# Shaping a minibinder against a Chromobacterium carrier domain

A serine in an Asp-Ser-Leu motif is the landmark of this site on the target, a carrier domain-containing protein from Chromobacterium. In carrier domains, this serine typically holds the phosphopantetheine arm.

Target sequence: MTNEKTISTTPPQAGGAPQAKAANPRQWLHGRLRQLLAEDGELNPTENLMYYGLDSLRLMTLAAELNARGIPVRTEELSRSPTLADWEALLDARQADA

Starting binder, 91 residues: NDIDDDEDYEEFVKESKKMLRKIVKEKLGDENVDKIVEFFMKKIIKSELFDKFFKKYKKYKKNPKKIYKKFKKRLKNMLEFLVFLFILNLN

In silico complex, binder last:
């Protein structure tokens, strides 16, 4: 009997506790945008995302994914001020109603 | 007077028009393409966004690599998005 160490199953001690990511939707948005825009570095939150190559297809893709995650947005709303910072604020507002 | 930047800018505008013409044909059809392209060019030449792209164009065109290819794709995507916004605002 040596199932000694299923207990030494490490609770997640490493690494920034996932719950501490209170802005989990914000973190997802940032990461997803980097993928869609093929950008390895951090996005400047106030930069016009068109500078990073945002186009209508990527905008519609992101809108659809946000809706699938329970965050209702429209492409018109995202296109009105296409910056990471403004989109994060929009997400915050829409999650309060979800 | 140094006019290297002016020649580079004119070339950048010409390349941008070429990309934009293809986009306009695809999205809006073949009628009045040149007039529509000039309409968009007048608006974007005034923008800080287009100036940012021009600064990158000067940096990347001298020695084409993966970076210049990525730059051209980003420029094309930005121009496509501007046409999309125009279409969106018609309705």
């Amino acid at each position: 009997m040596t199932n000694e160490k299923t207990i030494s199953t490490t609770p997640p001690q490493a690494g920034g506790a996932p719950q501490a990511k209170a802005a989990n939707p914000r973190q997802w948005l940032h990461g997803r945008l980097r993928q869609l825009l093929a950008e390895d570095g951090e996005l400047n939150p106030t930069e016009n995302l068109m500078y990073y190559g945002l186009d209508s297809l990527r905008l519609m893709t992101l809108a659809a994914e946000l809706n699938a995650r329970g965050i209702p947005v429209r492409t018109e709303e995202l296109s009105r001020s296409p910056t990471l910072a403004d989109w994060e604020a929009l997400l915050d507002a829409r999650q309060a109603d979800a | 007077n140094d006019i290297d930047d002016d020649e580079d800018y004119e070339e950048f505008v010409k390349e941008s028009k070429k990309m934009l013409r293809k986009i306009v044909k695809e999205k809006l059809g073949d009628e009045n393409v040149d007039k529509i392209v000039e309409f968009f060019m007048k608006k974007i030449i005034k923008s800080e966004l287009f100036d940012k792209f021009f600064k990158k164009y000067k940096k990347y065109k001298k020695n084409p690599k993966k970076i210049y290819k990525k730059f051209k794709k980003r420029l094309k995507n930005m121009l496509e998005f501007l046409v999309f916004l125009f279409i969106l605002n018609l309705n």

Every structure and outcome here is computed, with verdicts coming from a prediction model's interface score rather than an assay. Each candidate is built from and compared with the reference, the leading design at that point. Mutations are always in the binder.

## The aromatic contacts and their neighbours

The first candidate has lysine in place of Phe53, which rests against target Tyr51, and glutamine in place of Asn77, which touches target Asp55 and hydrogen-bonds to the backbone of target Gly53. It is far inferior by the score, and the model cannot place it reliably. Losing a ring contact or lengthening a backbone-binding side chain could each explain that.

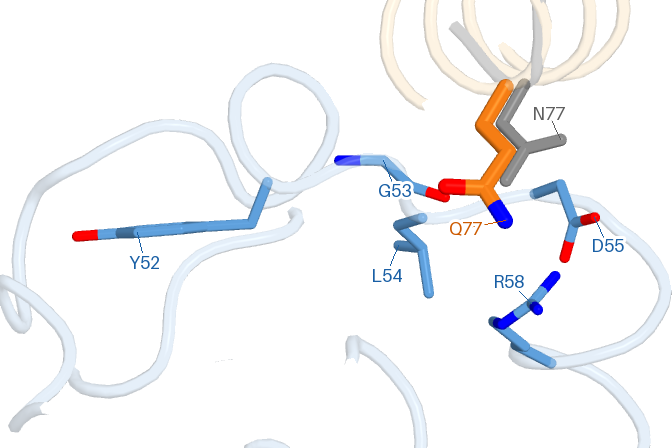
Glutamine in place of Asn77 near target Gly53 and Asp55, overlaid on the earlier pose, with the old side chain gray, the new one orange and target residues blue. These views use one predicted model apiece and draw its polar contacts as dashes; the text goes by what most predictions agree on, which may be fewer bonds.

Next come serine in place of Phe81 and histidine in place of Phe84. Phe81 spans target Met50, Leu54, Asp55, Ser56 (the motif serine), Leu59 and Ser79, while Phe84 covers Ser56 and Leu59. By the score this is far inferior, with no dependable docking. Two polar replacements probably leave too little hydrophobic surface.

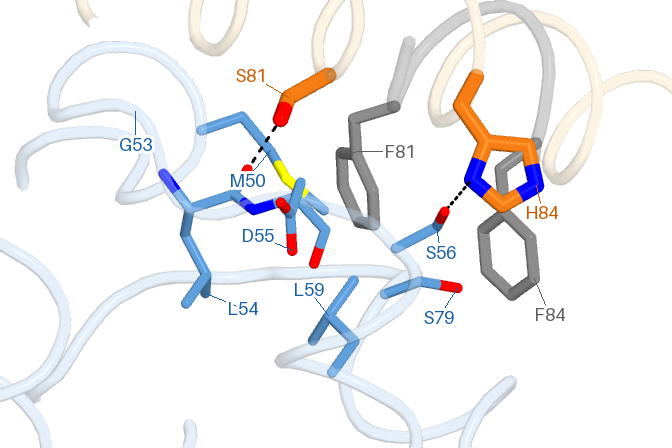
Serine in place of Phe81 and histidine in place of Phe84, near target Met50, Ser56 and Leu59.

Methionine in place of Lys52 is paired with valine in place of Phe81. The lysine forms a salt bridge with target Glu47 and leans on target Tyr51. The candidate proves far inferior, its placement uncertain. Methionine cannot form that bridge, and valine may be too short to reach across the ring's patch.

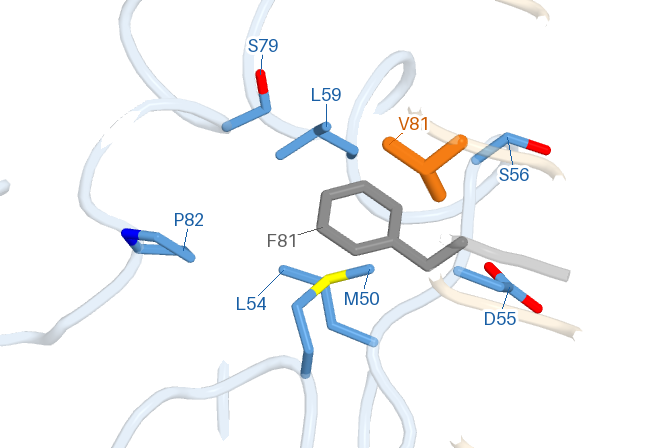
Valine in place of Phe81, near target Met50, Leu54 and Leu59.

Tyrosine in place of Leu49, which touches target Met50 and Tyr51, comes with phenylalanine in place of the salt-bridging Lys52. The score rates this far inferior, and no convincing complex forms. The rings may crowd the target's tyrosine, and the charge pair is again impossible.

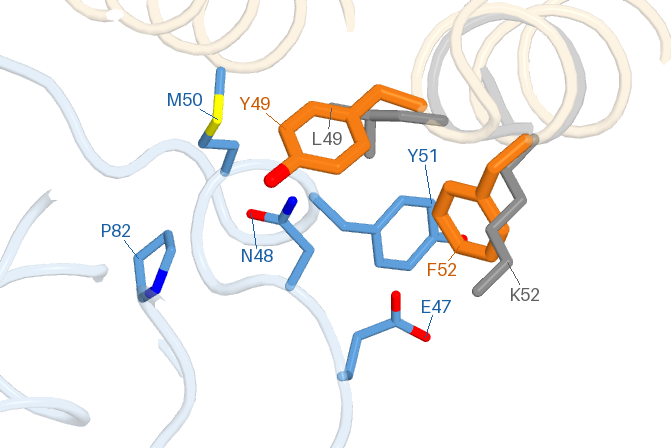
Tyrosine in place of Leu49 and phenylalanine in place of Lys52, overlaid on the earlier pose near target Glu47, Met50 and Tyr51.

## Around target Met50 and Leu59

Another candidate has lysine in place of Ile45, which makes no lasting target contact, and methionine in place of the broadly engaged Phe81. It is superior by the score and becomes the reference. Lys45 stays off the interface, while Met81 keeps the ring's partners except target Ser79. Binder Phe84 trades target Leu59 for Met60, and binder Lys73 no longer sits near the like-charged target Arg58. A long, flexible hydrophobe plausibly suits this patch, though the two mutations are not separated.

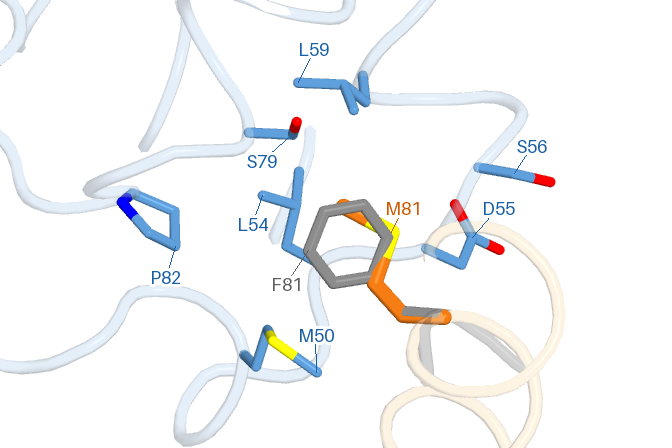
Methionine in place of Phe81, near target Met50, Leu54 and Leu59.

Phenylalanine in place of Leu49 then joins histidine in place of Phe84. In this reference, the leucine touches target Asn48, Met50 and Tyr51, and Phe84 reaches target Ser56, Met60 and Thr75. The result is far inferior. Phe49 keeps its partners, but His84 retains only Ser56, and binder Lys56 and Leu88 lose their contacts. Histidine may be too polar here, or the added ring may shift the binder.

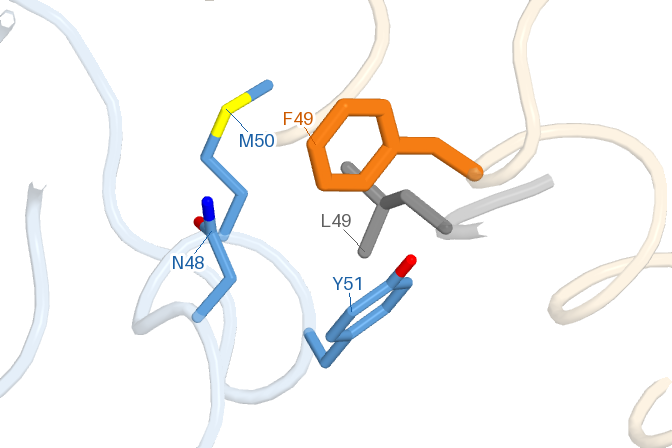
Phenylalanine in place of Leu49, beside target Asn48, Met50 and Tyr51.

Isoleucine in place of the non-contacting Lys45 accompanies glutamine in place of Leu82, a neighbour of target Met50. The score is essentially unchanged, and the reference stays. Gln82 still touches Met50 and Ile45 remains clear of the target. Unless the effects cancel, both positions are tolerant, which points to Met81 as the source of the earlier gain.

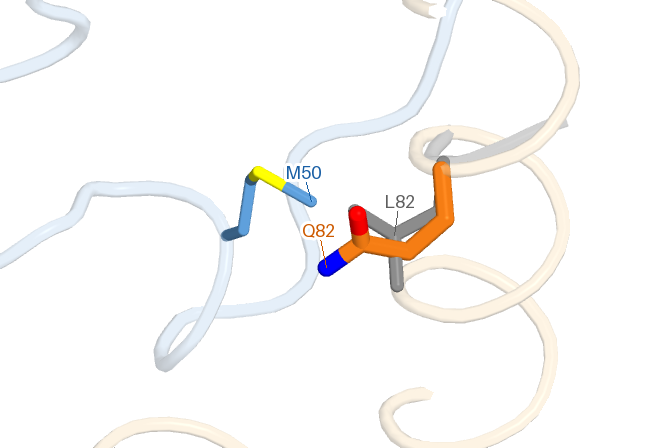
Glutamine in place of Leu82, beside target Met50.

## Target Tyr51 and the flanks of the site

Proline in place of Lys56, which lies against target Tyr51, is combined with glutamine in place of Arg74. The arginine pairs with target Glu39 and hydrogen-bonds to the backbone of target Tyr52. This candidate is far inferior by the score and finds no reliable position. Proline probably disrupts binder helix 3, and glutamine gives up the arginine's charge and reach.

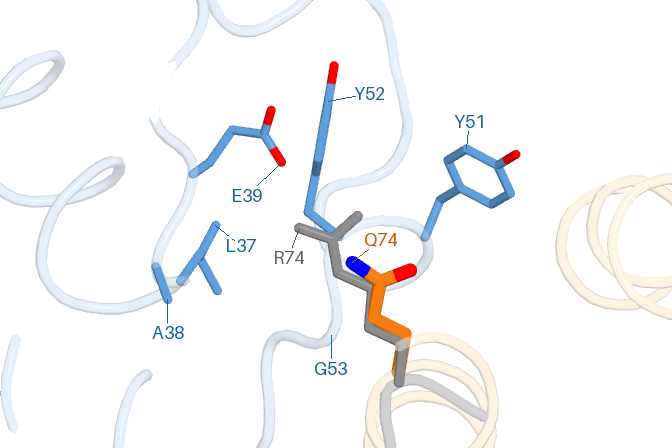
Glutamine in place of Arg74, overlaid on the earlier pose near target Glu39, Tyr52 and Gly53.

Now take leucine in place of Met19, which has no regular target partner, and leucine in place of Lys56, beside target Tyr51. Superior by the score, the pair is carried forward. Leu56 keeps the tyrosine contact, and binder Arg74 moves its backbone hydrogen bond from target Tyr52 to Tyr51. Leucine may suit the ring better than lysine does, though Leu19, still off the interface, could help through the fold.

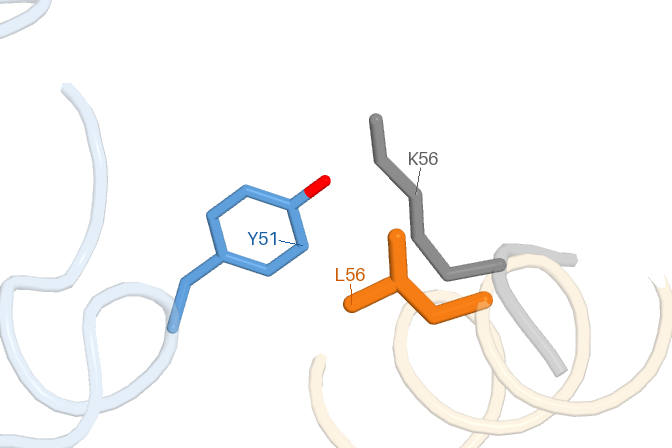
Leucine in place of Lys56, beside target Tyr51.

Isoleucine in place of that Leu56 arrives with leucine in place of Phe84, currently against target Ser56 and Thr75. The outcome is far inferior, with no trustworthy binding mode. Hydrophobicity alone seems insufficient: isoleucine branches next to the helix backbone, and leucine lacks the ring's broad face.

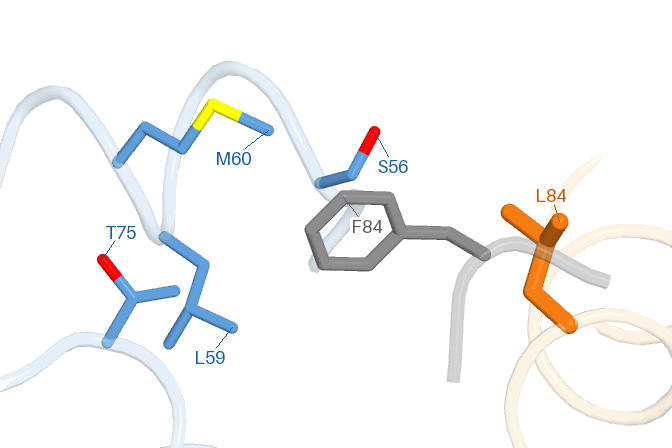
Leucine in place of Phe84, near target Ser56, Leu59, Met60 and Thr75.

The following candidate has isoleucine in place of Leu49, on target Met50 and Tyr51, and arginine in place of Leu88, on target Glu76. It is inferior by the score. Both keep their partners, and Arg88 adds a hydrogen bond to target Thr75. However, binder Phe84 loses Thr75 and binder Lys52 leaves Tyr51, so the new bond may not repay the disturbed packing.

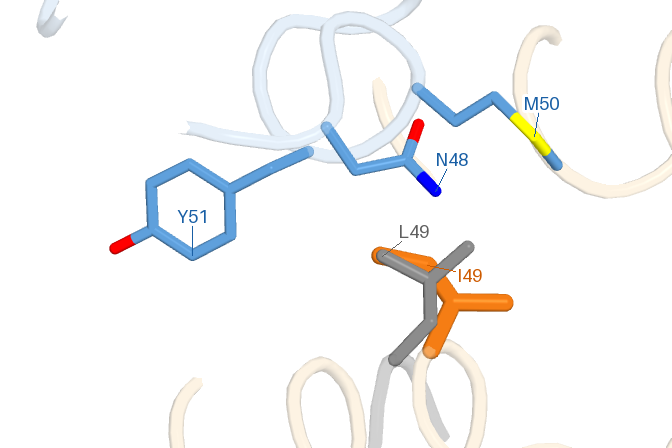
Isoleucine in place of Leu49, beside target Asn48, Met50 and Tyr51.

Glutamate in place of Lys52, the partner of target Glu47, goes with phenylalanine in place of Leu88, next to target Glu76. The score finds this far inferior, and the docking is unresolved. Turning a salt bridge into two facing acids is a likely cause, although the bulkier Phe88 may contribute.

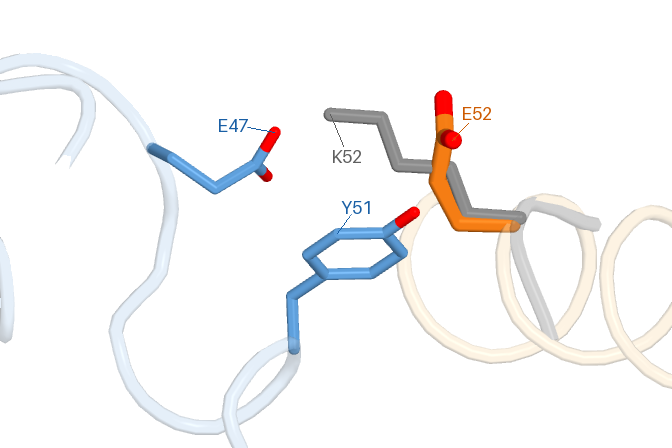
Glutamate in place of Lys52, overlaid on the earlier pose near target Glu47 and Tyr51.

Lysine in place of Leu56, at target Tyr51, is tried with phenylalanine in place of Met78, at target Met50. This comes out far inferior. Both contacts persist, but binder Leu49 slips from Met50 toward target Asn48, and binder Arg74 loses its bond to Tyr51. Since earlier references tolerate Lys56, crowding by Phe78 is a reasonable suspect.

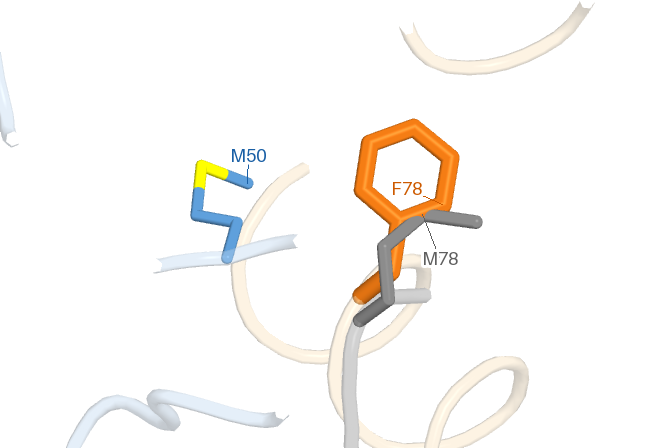
Phenylalanine in place of Met78, beside target Met50.

## The serine motif and the loop before it

Leucine in place of Phe53, on target Tyr51, is coupled with aspartate in place of Glu80. The glutamate hydrogen-bonds to both the side chain and backbone of target Ser56, close to the like-charged target Asp55. By the score, the candidate is inferior. Asp80 preserves both bonds and Leu53 still reaches Tyr51, while binder Met81 loses Ser56. The contacts offer no clear explanation, though leucine may cover the tyrosine less well.

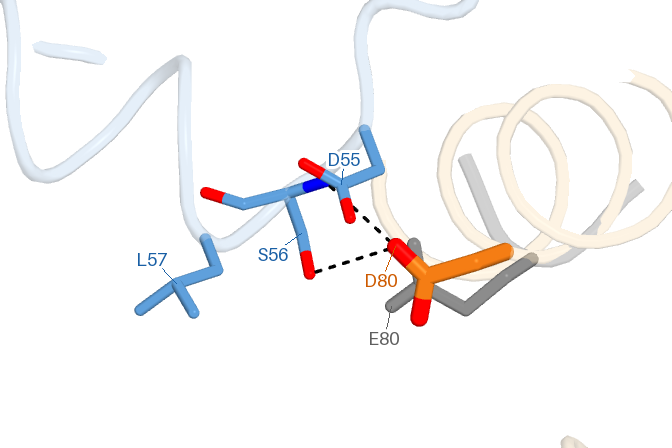
Aspartate in place of Glu80, near target Asp55, Ser56 and Leu57.

Aspartate in place of the serine-binding Glu80 appears again, now with glutamine in place of Leu85, which touches target Met50 and Ser79. This combination is superior by the score and takes over as the reference. Asp80 holds the serine, while Gln85 keeps Met50 and hydrogen-bonds to the backbone of Ser79. Binder Lys27 also gains a bond to target Ser56. The added polar contacts may explain the gain, and the shared aspartate makes Leu53 the likelier liability in the previous candidate.

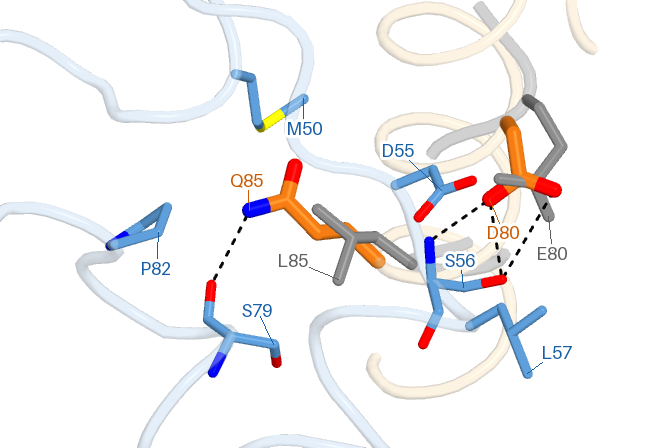
Aspartate in place of Glu80 and glutamine in place of Leu85, near target Met50, Asp55, Ser56 and Ser79.

Tryptophan in place of Phe53, at target Tyr51, comes with valine in place of Met81, which spans target Met50, Asp55, Leu59 and Ser79. The score marks it far inferior. Trp53 extends to Met50, binder Leu49 loses both Met50 and Tyr51, and Val81 misses Ser79. The larger ring seems to displace its neighbour, while valine probably underfills its space.

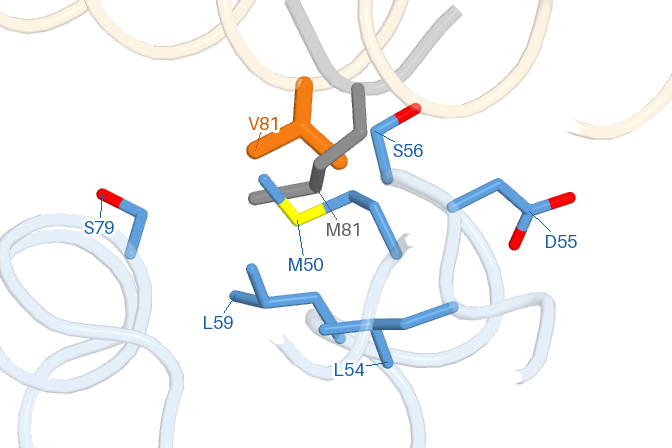
Valine in place of Met81, near target Met50, Asp55, Leu59 and Ser79.

Asparagine in place of Arg74 is combined with serine in place of Asn77. The old residues hydrogen-bond to the backbone of target Tyr51 and Gly53, respectively. This candidate is far inferior by the score. Both bonds survive with the shorter side chains, so the contacts do not explain the drop.

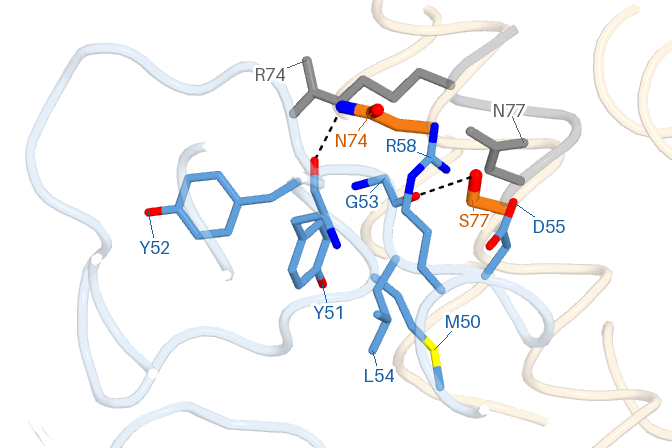
Asparagine in place of Arg74 and serine in place of Asn77, near target Tyr51, Gly53 and Asp55.

## The whole interface

The best design overall carries Leu19, Lys45, Leu56, Asp80, Met81 and Gln85. It is far superior to the start by the score, and its interface is confidently predicted.

Final binder: NDIDDDEDYEEFVKESKKLLRKIVKEKLGDENVDKIVEFFMKKIKKSELFDKFFKLYKKYKKNPKKIYKKFKKRLKNMLDMLVFQFILNLN

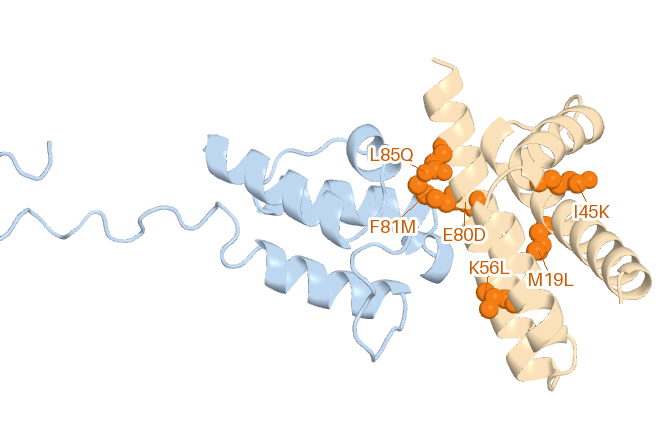
The final complex, with the target pale blue, the binder pale orange and side chains that differ from the start as orange spheres.

Because the mutations come in pairs, individual preferences remain inferences. The predictions favor hydrophobic side chains of well-matched size around target Met50 and Tyr51: binder Leu49, Phe53, Leu56 and Met78. Toward target Leu59 and Met60, they favor a long methionine at binder position 81 and phenylalanine at 84, with Leu88 beside target Glu76.

For polar contacts, they favor binder Lys52 opposite target Glu47, Asp80 and Lys27 at target Ser56, and Arg74, Asn77 and Gln85 against the target backbone. Binder positions 45 and 82 appear forgiving.

The predictions argue against larger rings at binder positions 49, 53 and 78, short side chains at 81, and proline in helix 3. They also disfavor giving up the ring at 53, the phenylalanine at 84 or the charge at 52, and shortening 74 and 77 together, even when their hydrogen bonds remain.